# Shaping a minibinder for a MerR family regulator

How does a small protein cover a surface that is greasy in some places and charged in others? This site on a MerR family transcriptional regulator mixes hydrophobic side chains with acids and bases along a helix, beside a stretch of backbone open to hydrogen bonding.

Target: MTTLSTAAAQPSTDPPAPADAPLLTIAQVAGRTGLTAHTLRYYEQDGLLLVPVPRSSSGQRRYREEDVAWIVLVTRLRSTGMSITGVREYAELVRQGPSTEQARLDLLLRHRERVLAQLAEVTEHLGAVDRKIDIYTARLAARN

Starting binder: MNFFEKIFEKLREIIKEFFEDPKDKKEGLKKADEFLKEAKDTGNWLGALSKLAKFLKILFEIDDEN

The two are predicted to dock like this:
């Protein structure tokens, strides 16, 4: 039985962070995720994060490792075409706790179907490019 | 560099290496850069890659006109 897991939400090769792991600044999270600080602020402002990001006494955002893990998941969902509204819906389901796990699964299964269909299209189009490369390679060899 | 960005770079190298007609090469690289910008602006990398792959398929087919 293939399980569609939340493994995509497990971004790190490291063991789970301890409860008092050091907090990260927005610059450190940007470095870890490849996102700009602007995008990270947008994620928080637009309701894509599970909880508000705490602030230090100087007003700096203080990200936890689990915040980073969630941000990585959001970025992967977005990069594969999930709308902002879709991600916000998913975040809201997660905030509600385990009672929504079926709805989360359903949402992710529909997303996976769209991603697989789009990937099949890309593969088809790139297959045509590969066939043309073979033609040109033979043509160039023949000109000698 | 993320997974999709690596694929974009590979497609750019294919454009440079295998188009003979300088006009087609320039047009292909321009489209690759436009779709890369779209991916960065929207965050939808798979969608932008799909558009580039479709464009290249069409461009390669036109290059063989006779």
């Amino acid at each position: 039985m293939t399980t569609l897991s939340t493994a995509a939400a497990q971004p790190s090769t490291d063991p789970p962070a301890p409860a008092d792991a050091p907090l990260l600044t927005i610059a450190q999270v940007a470095g870890r995720t490849g996102l700009t600080a602007h995008t990270l602020r947008y994620y928080e402002q637009d309701g894509l994060l599970l909880v508000p990001v705490p602030r230090s006494s100087s007003g700096q955002r203080r990200y936890r490792e689990e915040d980073v893990a969630w941000i990585v998941l959001v970025t992967r969902l977005r990069s594969t075409g999930m709308s902002i509204t879709g991600v916000r819906e998913y975040a809201e389901l997660v905030r509600q706790g385990p009672s929504t796990e079926q709805a989360r699964l359903d949402l992710l299964l529909r997303h996976r179907e769209r991603v697989l269909a789009q990937l099949a299209e890309v593969t088809e189009h790139l297959g045509a490019v590969d066939r043309k490369i073979d033609i040109y390679t033979a043509r160039l060899a023949a000109r000698n | 560099m993320n997974f999709f960005e690596k694929i974009f770079e590979k497609l750019r190298e294919i454009i440079k290496e295998f188009f003979e007609d300088p006009k087609d090469k320039k047009e292909g690289l321009k489209k690759a850069d436009e779709f890369l910008k779209e991916a960065k602006d929207t965050g939808n990398w798979l969608g932008a890659l799909s558009k580039l792959a479709k464009f290249l398929k069409i461009l390669f087919e036109i290059d063989d006109e006779n």

The structures and binding outcomes here are all computed, and none is measured.

The 66-residue binder has three helices. Its first and third lie against the target, and the loop before the third meets target Ser79. Each step alters the current lead, the best design so far.

## Step 1: Lys57→Arg/Glu65→Lys

Compared with the starting binder, does this version bind better?

Prediction: Yes, binding improves.

Like the lysine, binder Arg57 rests against target His125 and Ala128, but its guanidinium group adds a salt bridge to Glu124 and a hydrogen bond to His125. Position 65 has no stable target contact either way, though its charge reversal could contribute. Both changes carry forward.

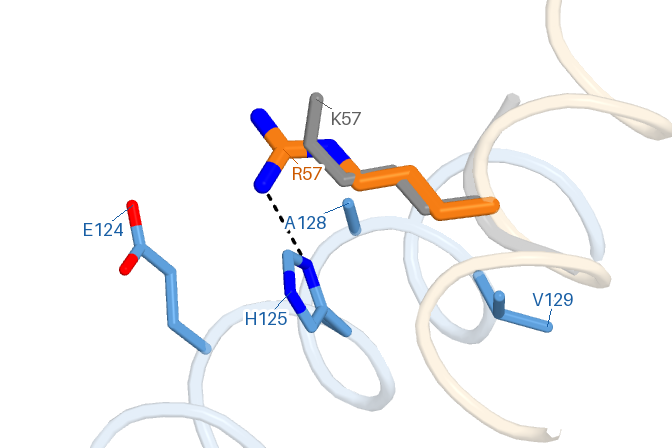
Lys57→Arg, with the old side chain gray, the new one orange, and target Glu124, His125, Ala128 and Val129 blue. The close-ups each come from a single predicted structure, whose polar contacts are dashed; the text follows the consensus of the predictions, so the two can differ.

## Step 2: Gly43→Glu/Gly47→Asn

Is binding better after replacing these glycines?

Prediction: No, it is far worse.

In the current lead, Gly43 shares a backbone hydrogen bond with target Ser79, and Gly47 grazes target Gln118. The variant cannot be placed reliably on the target and is dropped. One or both positions may depend on glycine's small size or backbone freedom.

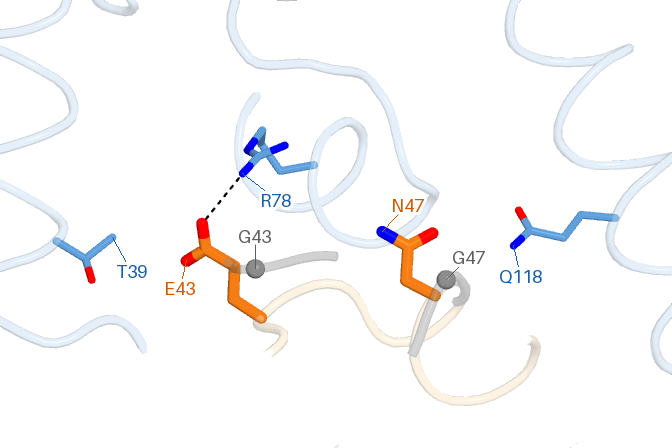
Gly43→Glu/Gly47→Asn with target Thr39, Arg78 and Gln118.

## Step 3: Ile14→Thr/Leu49→Arg

Do these changes help or harm binding?

Prediction: They harm it greatly.

Binder Ile14 brushes target Ile133, and Leu49 sits against target Val122. With threonine and arginine, no dependable bound arrangement emerges, possibly because polar groups suit these hydrophobic partners poorly. The current lead stands.

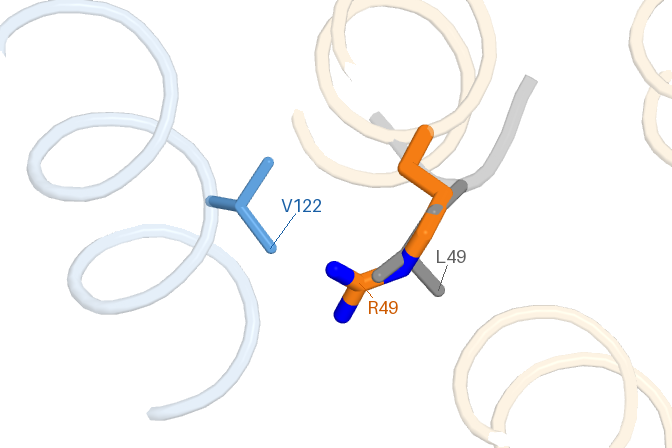
Leu49→Arg beside target Val122.

## Step 4: Phe18→Val/Leu49→Trp

Is this variant worse at binding than the current lead?

Prediction: Yes, much worse.

Shrinking binder Phe18 may uncover target Ile133, while tryptophan may be too bulky beside target Val122. The variant's placement is too uncertain to tell which matters, and neither change is kept.

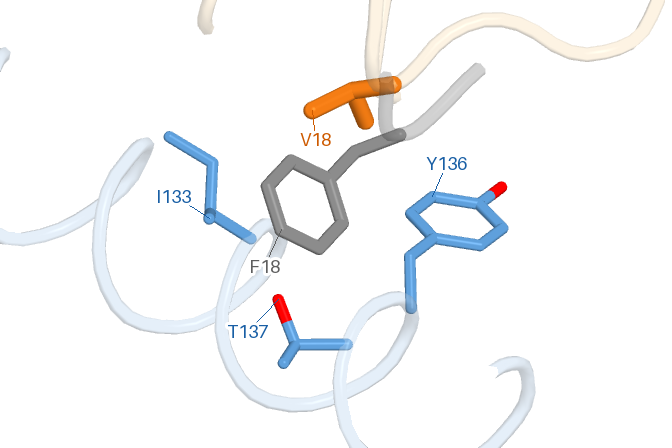
Phe18→Val with target Ile133, Tyr136 and Thr137.

## Step 5: Phe18→Tyr/Arg57→Lys

Could this pair boost affinity?

Prediction: No, binding likely stays level.

Binder Tyr18 keeps target Ile133 and also reaches Tyr136, while Lys57 gives up arginine's bonds to target Glu124 and His125. Elsewhere, binder Ala53 gains contact with target Val122, and binder Asp63 loses its hydrogen bond to Tyr136. Gains and losses may cancel, and the current lead stays.

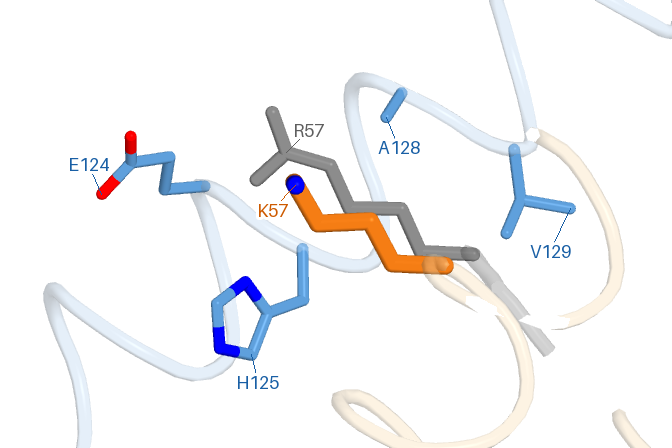
Arg57→Lys with target Glu124, His125, Ala128 and Val129.

## Step 6: Lys54→His/Phe60→Gly

Does this version improve on the current lead?

Prediction: No, binding declines.

Binder position 54 touches target His125 with either residue. Binder Phe60 covers target Val129, Lys132 and Tyr136, whereas glycine only skims Lys132. That lost packing plausibly outweighs new contacts made by binder Glu20, Asn44 and Asp63. The pair is discarded.

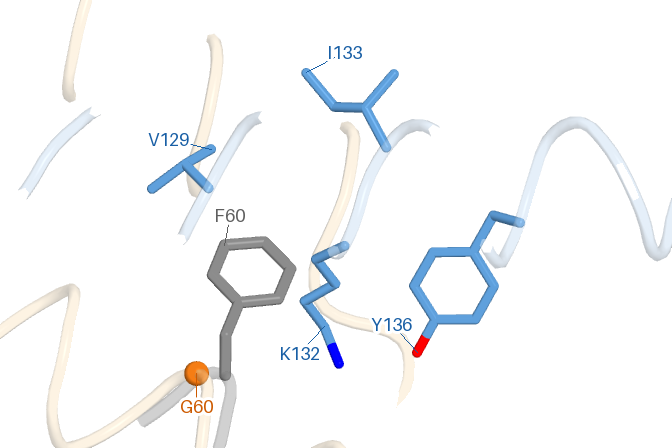
Phe60→Gly with target Val129, Lys132, Ile133 and Tyr136.

## Step 7: Phe18→Lys/Asp63→Arg

Is binding better with these two basic residues?

Prediction: No better; it is about the same.

Binder Lys18 still leans on target Ile133, perhaps using its hydrocarbon stem in place of the ring. Binder Arg63 trades aspartate's hydrogen bond to target Tyr136 for a glancing contact. Neither change is adopted.

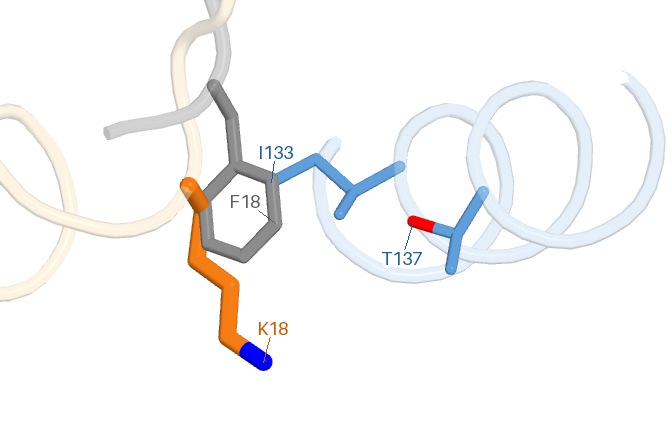
Phe18→Lys near target Ile133 and Thr137.

## Step 8: Leu46→Phe/Ala53→Arg

Do these larger side chains help or harm?

Prediction: They harm binding severely.

Binder Leu46 nestles among target Thr80, Val115 and Gln118, its backbone bonded to Ser79, while binder Ala53 meets target Leu126. Extra bulk, or charge beside a leucine, may disrupt this fit. The variant has no trustworthy bound structure and is set aside.

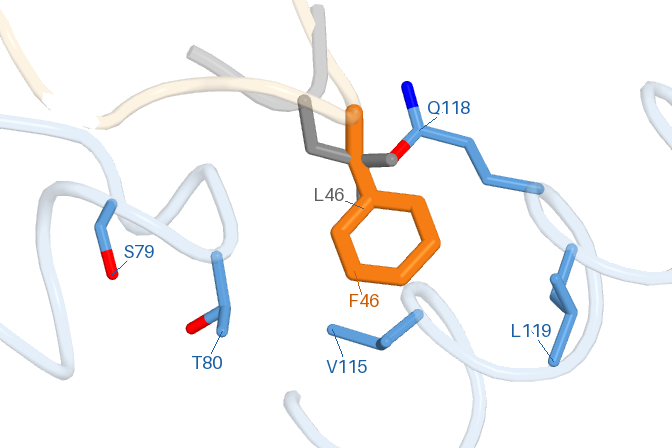
Leu46→Phe among target Ser79, Thr80, Val115, Gln118 and Leu119.

## Step 9: Ile7→Gln/Ser50→Lys

Does this variant bind worse than the current lead?

Prediction: No, it binds better.

Binder Ser50 touches target Gln118. The longer lysine lies along target Glu121 and Val122 and forms a salt bridge with Glu121. That is a plausible source of the gain, although position 7, without lasting target contact before or after, could act indirectly. Both changes join the current lead.

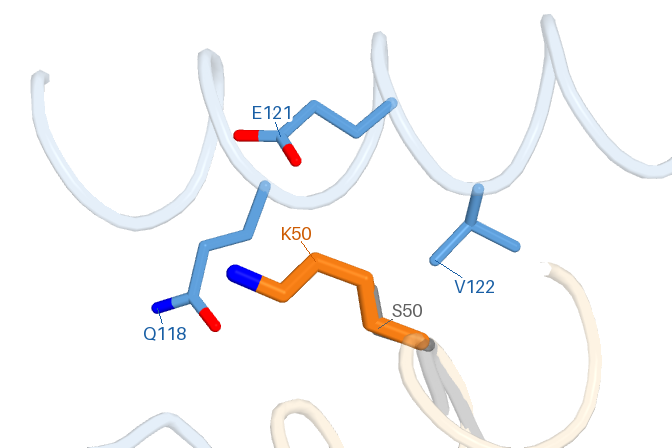
Ser50→Lys with target Gln118, Glu121 and Val122.

## Step 10: Gly43→Gln/Trp45→Met

Could these changes strengthen binding?

Prediction: No, they likely weaken it sharply.

Both binder positions keep their backbone hydrogen bonds to target Ser79. Gln43 adds contact with target Arg78, while Met45 loses tryptophan's packing against Ser79. The missing ring or strain in the loop may be responsible, but the contacts hardly explain so large a drop. The current lead stands.

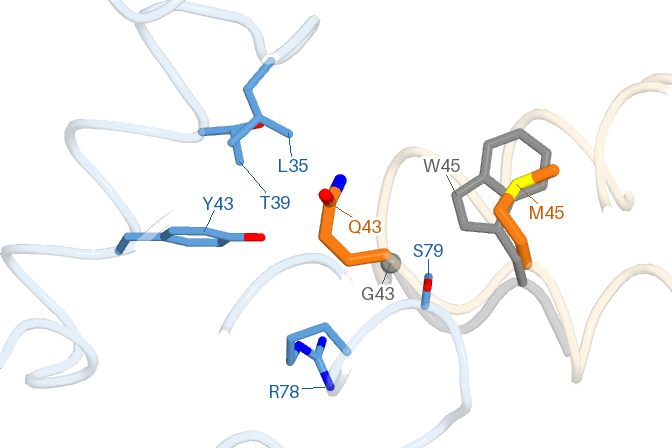
Gly43→Gln/Trp45→Met with target Leu35, Thr39, Tyr43, Arg78 and Ser79.

## Step 11: Phe18→Tyr/Arg57→Lys

With Gln7 and Lys50 now in the binder, does this pair improve binding?

Prediction: No, binding declines.

Binder Tyr18 again adds target Tyr136, and Lys57 again forfeits the bonds to target Glu124 and His125. This time binder Ala53 gains His125, while binder Leu49 loses target Val122. The pair is neutral in step 5, so its effect may depend on the surrounding sequence. It is not kept.

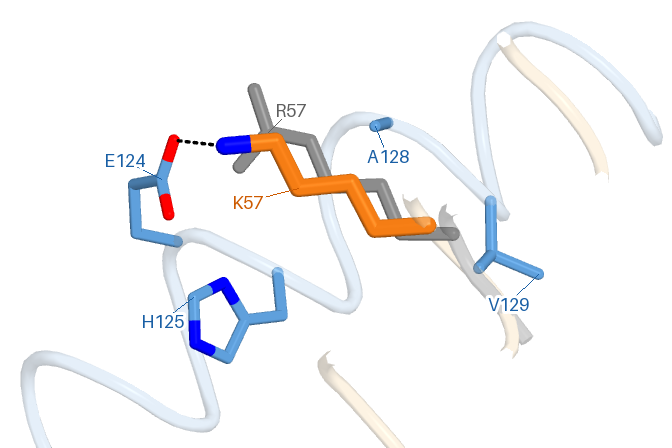
Arg57→Lys beside target Glu124, His125, Ala128 and Val129.

## Step 12: Phe19→Leu/Phe35→Tyr

Is binding better after replacing these phenylalanines?

Prediction: Better, yes.

Binder position 19 lies in a loop and position 35 in the second helix. Neither holds a target contact before or after, so contacts do not explain the gain; an adjustment of the binder's own fold is one possibility. Both changes carry forward.

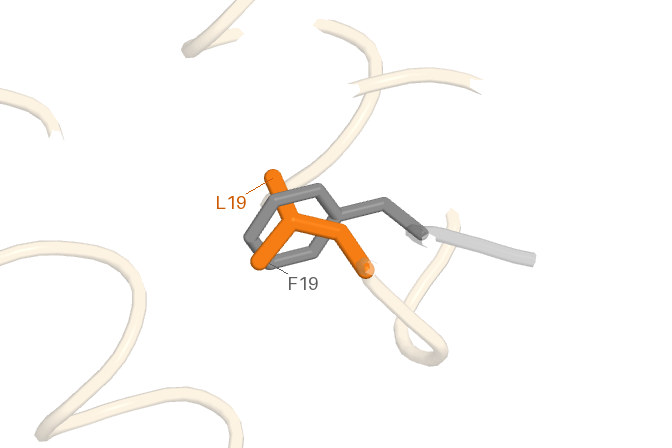
Phe19→Leu, with no target residue close enough to draw.

## Step 13: Pro22→Glu/Arg57→Lys

Does this combination help or harm binding?

Prediction: It harms it greatly.

Binder Lys57 retains packing but loses the bonds to target Glu124 and His125, while binder Asn44 gains contact with target Gly81. Position 22, in the binder's second helix, has no regular target partner either way, yet losing proline could alter the fold. The two effects cannot be separated, and both changes are dropped.

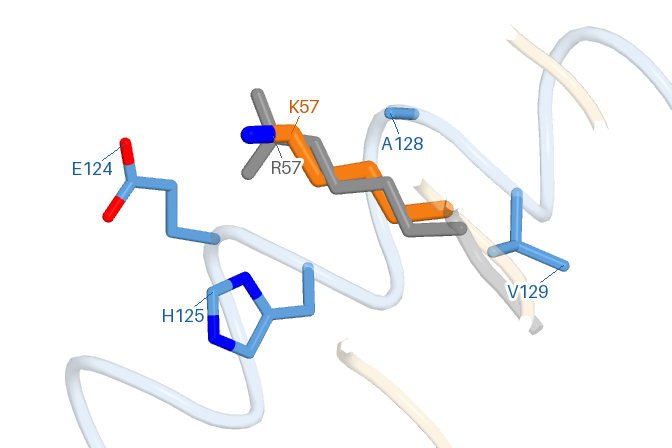
Arg57→Lys near target Glu124, His125, Ala128 and Val129.

## Step 14: Lys50→Tyr/Ala53→Tyr

Is the double tyrosine variant worse than the current lead?

Prediction: Yes, it binds far worse.

Tyrosine cannot reproduce binder Lys50's salt bridge to target Glu121, and a ring at position 53 may crowd target Leu126. These are inferences, since the variant finds no convincing placement. The current lead stays.

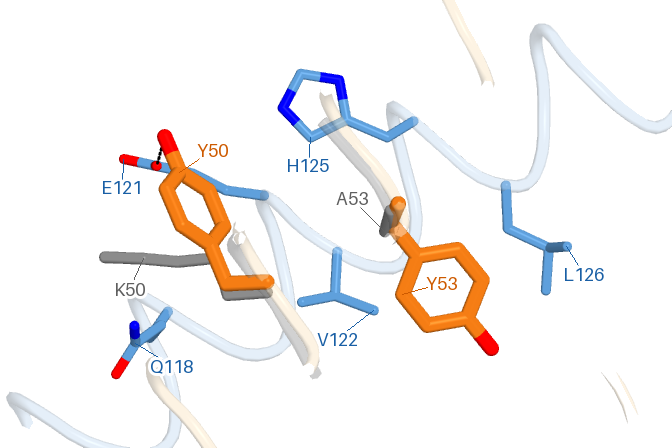
Lys50→Tyr/Ala53→Tyr with target Gln118, Glu121, Val122, His125 and Leu126.

## Step 15: Ile14→Tyr/Leu46→Ser

Could this pair raise affinity?

Prediction: No, it likely lowers it steeply.

Binder Leu46 now contacts target Thr80, Val115, Gln118 and Leu119, a space that small, polar serine probably cannot fill. Tyrosine may also fit poorly where binder Ile14 meets target Ile133. The resulting complex is too uncertain to read, and the pair is rejected.

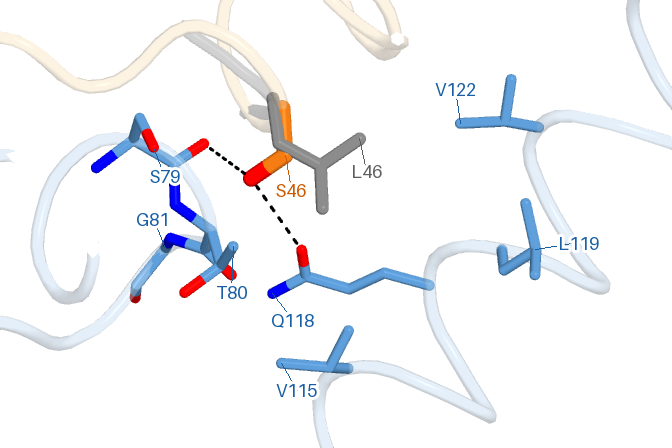
Leu46→Ser among target residues including Thr80, Val115, Gln118 and Leu119.

## Step 16: Lys10→Glu/Arg57→Ser

Compared with the current lead, does this version bind better?

Prediction: No, binding is on a par.

Binder Ser57 keeps only packing against target His125, losing both polar bonds and the Ala128 contact. Neither residue at binder position 10 steadily engages the target. The contacts leave the level result unexplained, and it cautions against calling Arg57 essential. The current lead is retained.

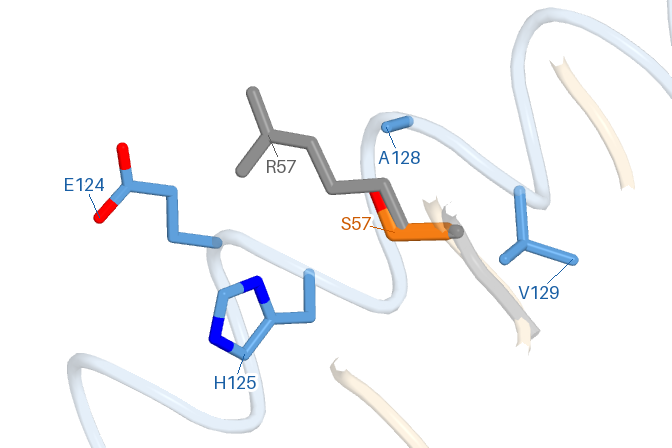
Arg57→Ser with target Glu124, His125, Ala128 and Val129.

## What does this target want from a binder?

The best design comes from step 12 and carries Ile7→Gln/Phe19→Leu/Phe35→Tyr/Ser50→Lys/Lys57→Arg/Glu65→Lys. It is predicted to bind far better than the start, with a confidently modelled interface.

Final binder: MNFFEKQFEKLREIIKEFLEDPKDKKEGLKKADEYLKEAKDTGNWLGALKKLAKFLRILFEIDDKN

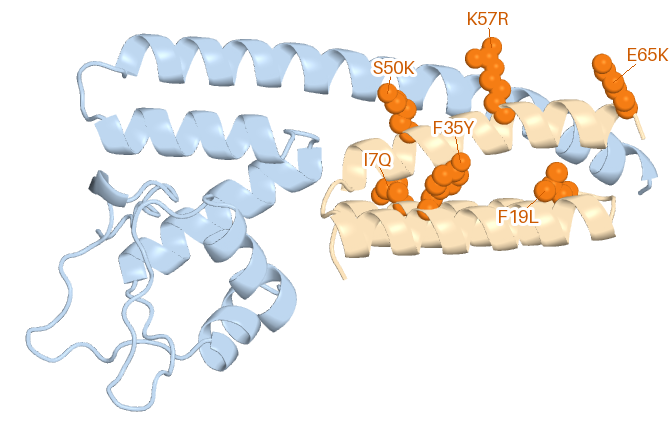
The final complex, with the target pale blue, the binder pale orange, and side chains that differ from the start as orange spheres.

The predictions favor a closely fitted hydrophobic face: binder Leu46 against target Val115 and Leu119, Leu11 and small Ala53 against target Leu126, Ile14 and Phe18 against target Ile133, and Phe60 over target Val129. Position 18 appears to tolerate some other long side chains. They also favor keeping Gly43 and Trp45, whose backbones, with that of Leu46, bond to target Ser79.

Around that face, the favored design pairs opposite charges: binder Lys50, Arg57, Glu20 and Asp64 meet target Glu121, Glu124, Arg139 and Lys132, respectively. Variants with lysine at 57 never beat their arginine counterparts, although serine holds level alongside Lys10→Glu.

The predictions disfavor variants that replace the glycines at 43 and 47, swap the leucines at 46 or 49, replace Ile14, enlarge Ala53 or strip the ring from position 60. Every change comes paired with another, so these preferences for single positions remain inferences.